Mutating a minibinder against an Aspergillus DUF7587 protein

The target is a DUF7587 domain-containing protein from Aspergillus, possibly just one domain of it. The site is a mostly helical surface with neighbouring loops, mixing aromatic and charged side chains.

Target sequence: MPSWESGRFVYRVESDHSRAQMIEDLGILSEGNQWVPFRPQDWRQRSDLQVELWVHLNWGNRRPTAFISTSSDREWAFHEAKRRRRAGETNVRVHMIDASRLGAYRSREGHKVTVMKLDTWLNVAKTYLPEYADFPCSENEYLFLHCIPEDLIVKTWWW

Starting binder, 91 residues: MKKFSKKEKEQIVLILKLVLMKVFGVKDEEKAEKKAKKLLKEYKKMTDASVFIKEFVEWILDNILSLIKDEDSKEELKKLLKELLKLKEES

The predicted pose of the binder on its target:
Amino acid sequence: MPSWESGRFVYRVESDHSRAQMIEDLGILSEGNQWVPFRPQDWRQRSDLQVELWVHLNWGNRRPTAFISTSSDREWAFHEAKRRRRAGETNVRVHMIDASRLGAYRSREGHKVTVMKLDTWLNVAKTYLPEYADFPCSENEYLFLHCIPEDLIVKTWWW
Amino acid sequence: MKKFSKKEKEQIVLILKLVLMKVFGVKDEEKAEKKAKKLLKEYKKMTDASVFIKEFVEWILDNILSLIKDEDSKEELKKLLKELLKLKEES
């Protein structure tokens, strides 16, 4: 029993103020609609992944990305939901996402959907980003590419 | 199957160093240069000079230029790209 919750479930805090939100029958779609390579095959695809990841992790977020952030830290998610509610955000909720159910899902546009730990994404990109000290890089952060399918959302708490 | 000239390699490193420092936040110039050289080495394994330089210039213009807010740095990048294309034409 000791590791299934830490390696299987991830959580996403969402509100009416979130840029990517749950859409009934579709799931949570990434705000950016660009195709981002799951496994970059050439220098351009690798560079595209590096840029997309950097834009997503940049505190000043300059444009929408194909990534959707989640956390394996349930307590953090609940604390973040409380913070957003106290800050006046509306319809605050936490989605529990069973990442083990992903399978071979493709988005409506045919893009392969996947989820990996942030450190794994950085490794796939063979990144030369700053030593990650300037990003909130967490062992609990997982990024979905393109969407979180509705079937993976097994529970939602409302605040 | 054209290889990169020494001048072309040096110019690509200058462009990559600028991008790493101005877009990706690498503060240490020496670290940025080392990373730029490593990136070029990896790119060379994936393509050749006849294809890379044009695609690289286009990729920078299409994807990187908009991420730079500082007008002086944008102009410097454009200048470096023009010089790279000139070097390509000369070889």

Every structure and verdict here comes from computed predictions of the interface, not from measured affinity.

At the start, binder Y43, M46, T47, F52, F56 and W59 gather around target W43, while binder K35, K38 and L39 lie against target Y128. Each round mutates the template, meaning the best design so far. Residues belong to the binder unless marked as the target's.

1. K38N/L39Q is evaluated for its effect on binding, and the predicted call is favorable. In helix 2, N38 gives up the lysine's contact with target Y128. Q39 keeps its own contact with that ring, reaches target T127 and hydrogen bonds to target Q50. An amide may suit this partly polar spot better than leucine, though neither mutation is tested alone. Both carry forward.

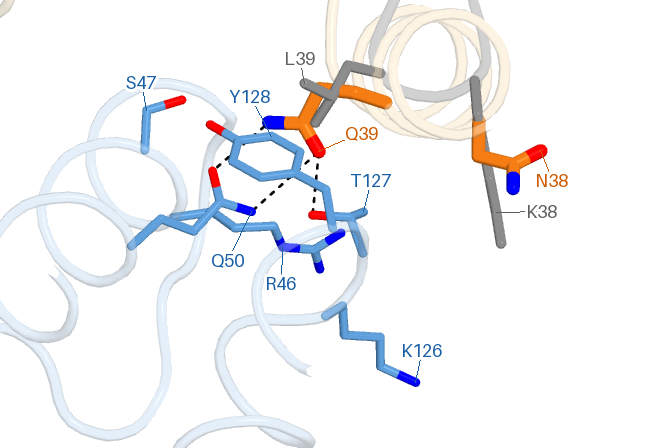
L39Q and K38N near target Q50, T127 and Y128, with old side chains gray, new ones orange and target residues blue. Dashes in these pictures mark polar contacts in a single prediction; the text counts only contacts that most of the models share.

2. Following F24M/S73A, predicted binding is enhanced. M24 in helix 1 still touches target W54 and Y128 but lets go of target L129, and position 73 in helix 4 has no stable contact either way. Flexible methionine may fit between the aromatics more easily, or alanine may steady its helix. Both join the template.

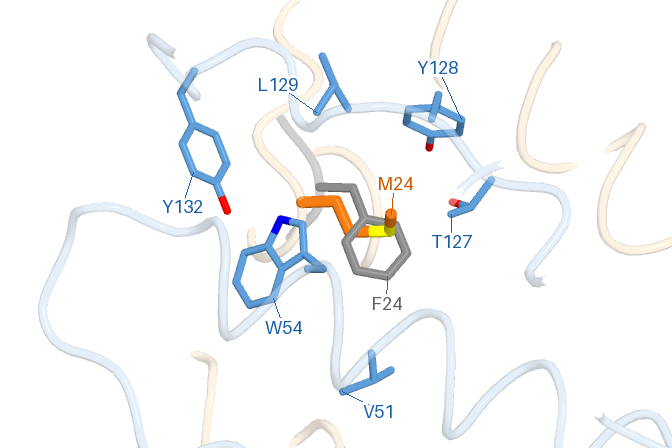
F24M among target W54, Y128 and L129.

3. The modelled interaction between the target and the L20F variant benefits. Leucine in helix 1 only grazes target Y128, whereas phenylalanine rests against it, so the larger ring probably fills a gap. F20 is kept.

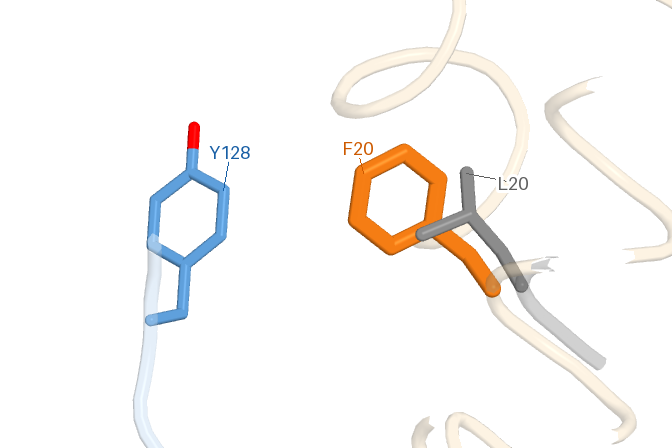
L20F beside target Y128.

4. Under E42Y, binding is expected to be worse. E42 in helix 2 forms salt bridges with target R46 and K126, while tyrosine merely brushes the arginine. This basic patch seems to want a negative charge, and E42 stays.

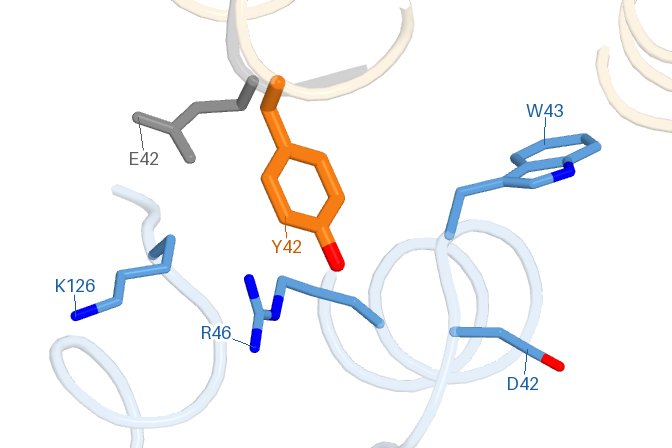
E42Y with target R46 and K126.

5. When introduced into this binder, E55Y/L67S severely impairs predicted binding. In the template, these helix 3 residues touch target W43 and V55 respectively. The variant cannot be placed reliably, so there are no new contacts to interpret. Losing the leucine's hydrophobic contact is one possible cause. Neither is kept.

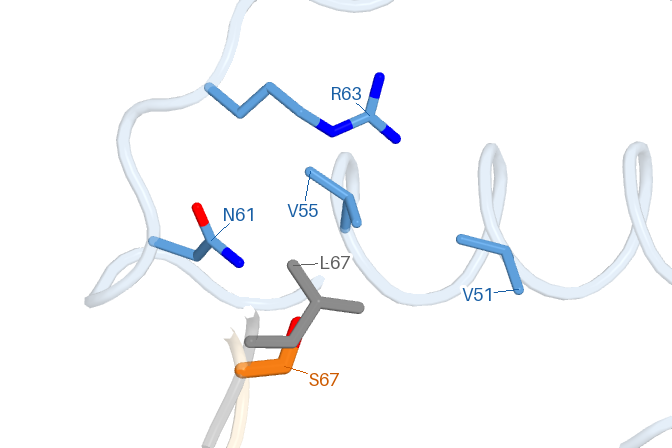
L67S near target V51 and V55.

6. E55S/I64F is assessed, and the computed call is strongly unfavorable. In helix 3, S55 still touches target W43, and F64 meets target V51 more fully than isoleucine does. V23 gains target W54, but M24 loses target Y128 and its backbone hydrogen bond to target E131, which V26 also leaves. The bulky ring may shift the binder. The template stands.

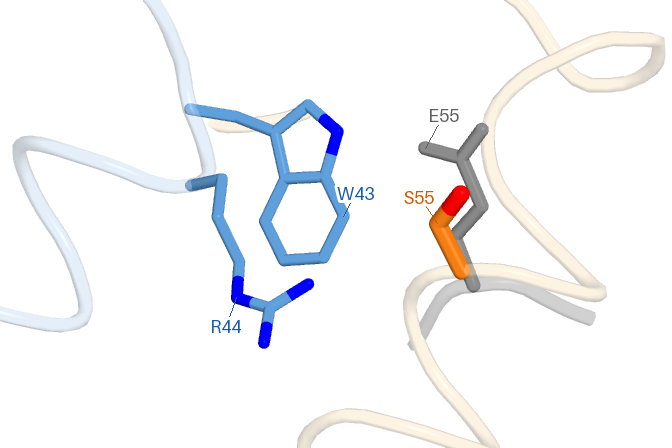
E55S beside target W43 and R44.

7. Following G25Y/F52V, predicted binding is sharply reduced. Loop residue Y25 settles against target Y132, but V52 in helix 3 hardly reaches target W43. E55 gains a hydrogen bond to that tryptophan, while Y43 loses its bond to target S47, and E42 and M46 lose target R46. Helix 2 appears to loosen, and the pair is dropped.

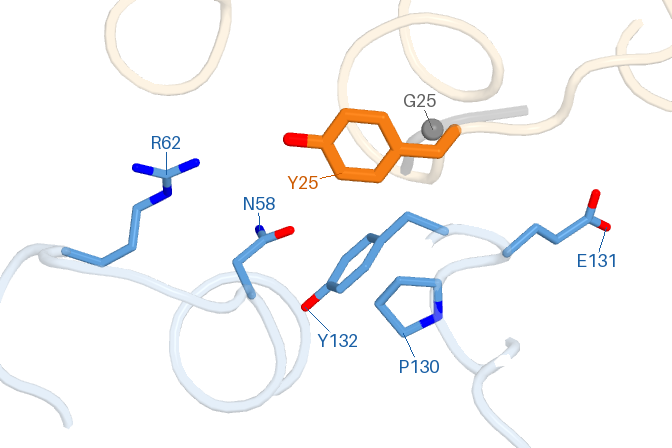
G25Y near target E131 and Y132.

8. The interaction between the target and the K27D variant is predicted to be essentially unaffected. Either side chain only skims target E131 from this loop, which may be why reversing the charge matters little. The template keeps K27.

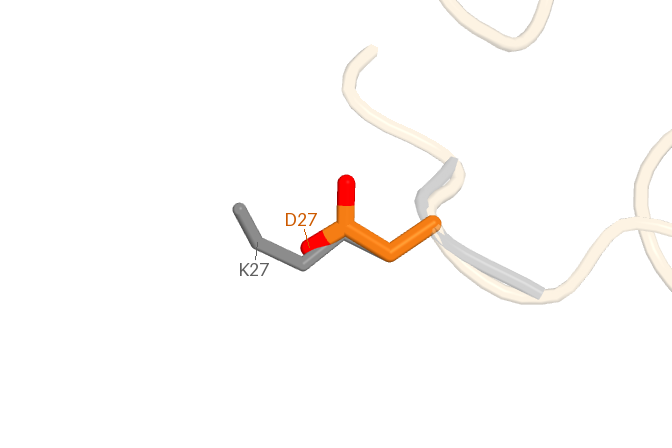
K27D, with no target residue close enough to draw.

9. Under K35R, modelled binding is about the same. Arginine in helix 2 retains target Y128 and adds a salt bridge to target E131, and K69 picks up target N61. The contacts don't explain why these additions bring no gain. K35 stays.

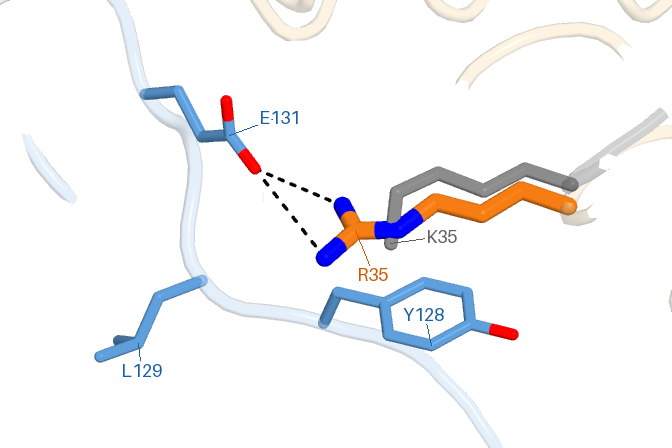
K35R with target Y128, L129 and E131.

10. Once introduced, V19S/F52A greatly weakens predicted binding. The smaller side chains abandon both tryptophans: position 19 in helix 1 leaves target W54, and position 52 leaves target W43. F20 also switches from target Y128 to target W54. Lost hydrophobic burial is the likely cost, and neither carries forward.

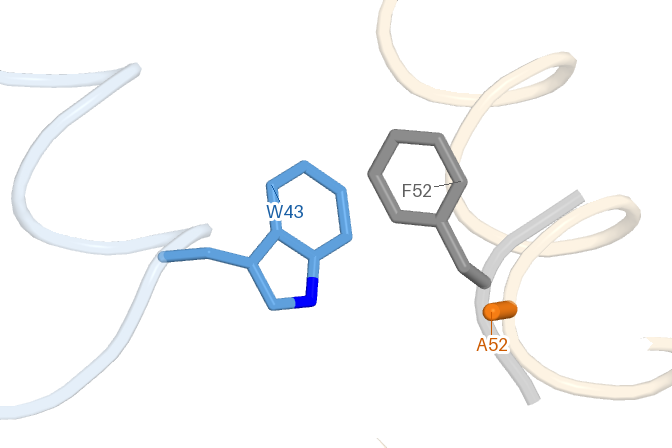
F52A beside target W43.

11. V23I/E55L is evaluated, and the predicted call is neutral. Position 23 in helix 1 trades a backbone hydrogen bond with target N58 for one with target Y132, and L55 lies against target W43 as glutamate does. The charge at 55 looks dispensable, at least in this pairing. The template is unchanged.

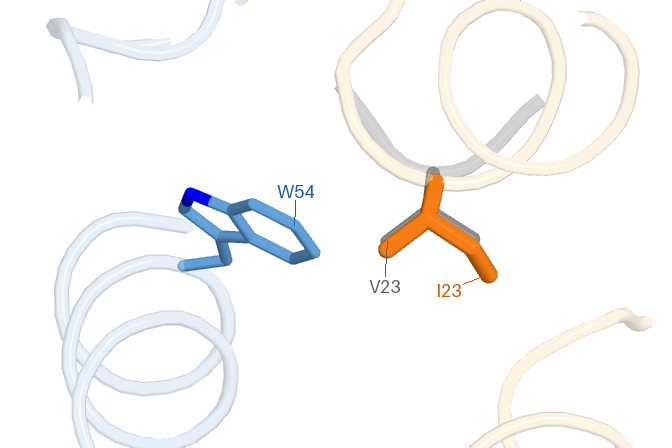
V23I beside target W54.

12. Following Q39N/F52E, expected binding is greatly reduced. The shorter N39 loses the hydrogen bond to target Q50, and E52 comes away from target W43. Binder V51 now touches that tryptophan, but T47 leaves it and M24 loses target Y128. A carboxylate is probably a poor substitute for the ring, though either mutation could contribute. Both are discarded.

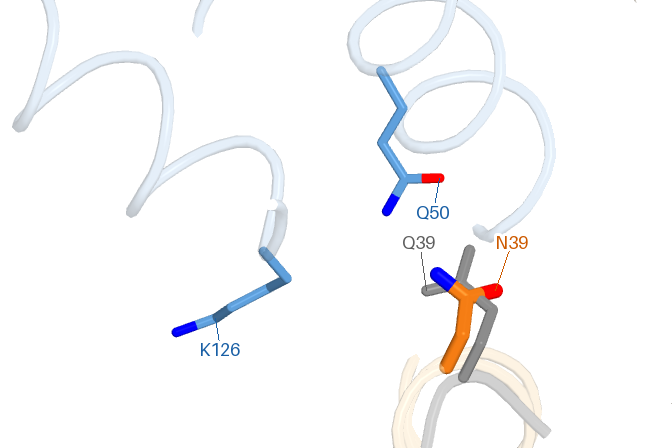
Q39N near target Q50 and K126.

13. The modelled interaction between the target and the K41Y/Y43L variant suffers badly. In helix 2, position 41 makes no lasting contact before or after. L43 still touches target W43 but has no hydroxyl to bond with target S47, making it the likelier cause. Neither is adopted.

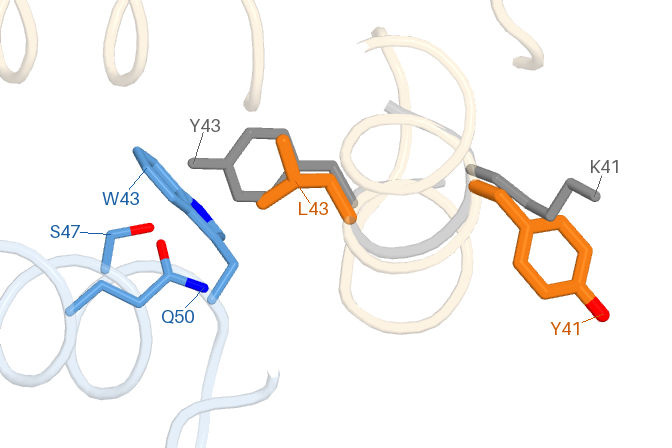
Y43L and K41Y with target W43, S47 and Q50.

14. Under V23L/F52L, predicted binding is far worse. L23 swaps the backbone bond to target N58 for contact with target W54. L52 still reaches target W43, to which E55 now hydrogen bonds, but M24 loses target Y128 and Y43 loses its bond to target S47. Shape seems to matter as well as hydrophobicity. The template stands.

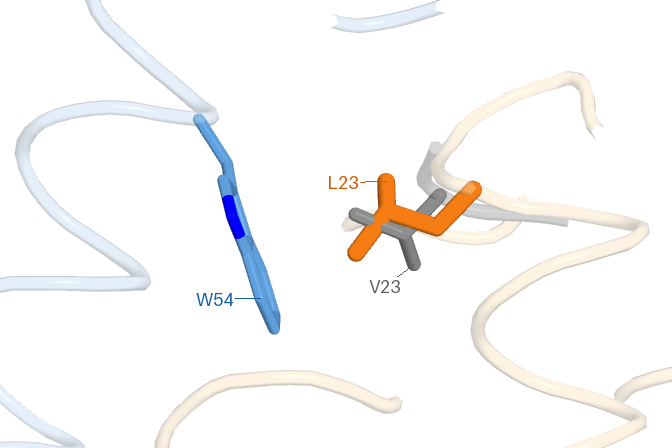
V23L beside target W54.

15. When introduced into this binder, Q39E/Y43L heavily impairs computed binding. The hydrogen bonds to target Q50 and S47 both disappear. E39 forms a salt bridge with target R46, but E42 loses its own, so the new acid apparently just takes over an existing partner. The pair is dropped.

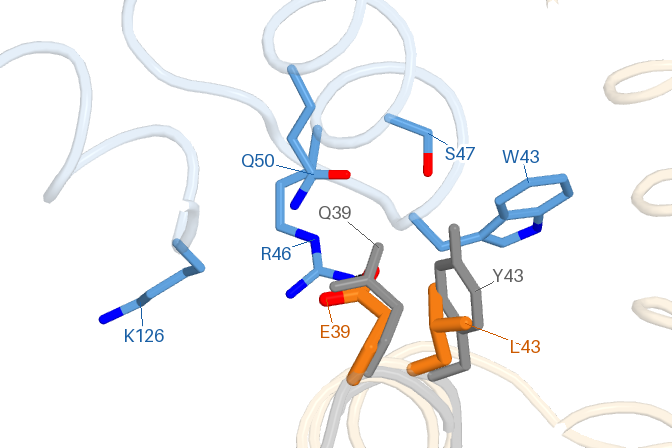
Y43L and Q39E near target W43, R46, S47 and Q50.

16. F56V/L67F is assessed, and the predicted call is strongly unfavorable. In helix 3, V56 still touches target W43, and F67 keeps target V55 while adding target V51. E55 also gains a hydrogen bond to target W43. These contacts don't account for the drop, and neither mutation is kept.

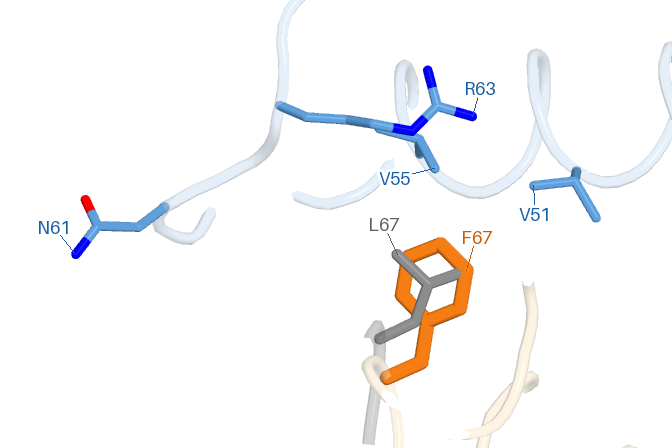
L67F near target V51 and V55.

The best design is the template from round 3, carrying L20F/F24M/K38N/L39Q/S73A. It is predicted to bind far better than the start, with a confidently modelled interface.

Final sequence: MKKFSKKEKEQIVLILKLVFMKVMGVKDEEKAEKKAKNQLKEYKKMTDASVFIKEFVEWILDNILSLIKDEDAKEELKKLLKELLKLKEES

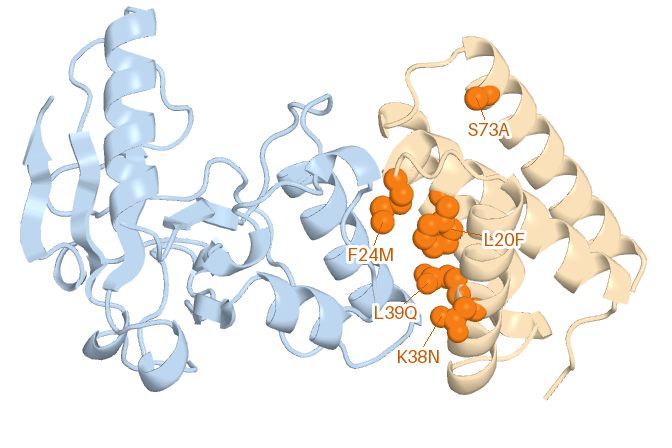
The final complex, with the target pale blue, the binder pale orange and side chains that differ from the start as orange spheres.

The predictions favor a binder that covers the target's aromatics with well-fitted hydrophobic side chains. Y43, M46, F52, F56 and W59 surround target W43, V19 and M24 cover target W54, and F20, M24 and K35 meet target Y128, while L67 rests on target V55. Phenylalanine at 20 is the only gain traced to a single mutation.

Around that core, they favor an acid at 42 for target R46 and K126, glutamine at 39 for target Q50, and tyrosine at 43 for target S47. Target E131 pairs with K31 and the backbone of M24.

They argue against removing the charge at 42 and, on the evidence of paired mutations only, against replacing the rings at 43, 52 and 56 or the leucine at 67. Changes at 27 and 35 bring no predicted gain, and a new contact is a poor trade when established ones elsewhere come apart.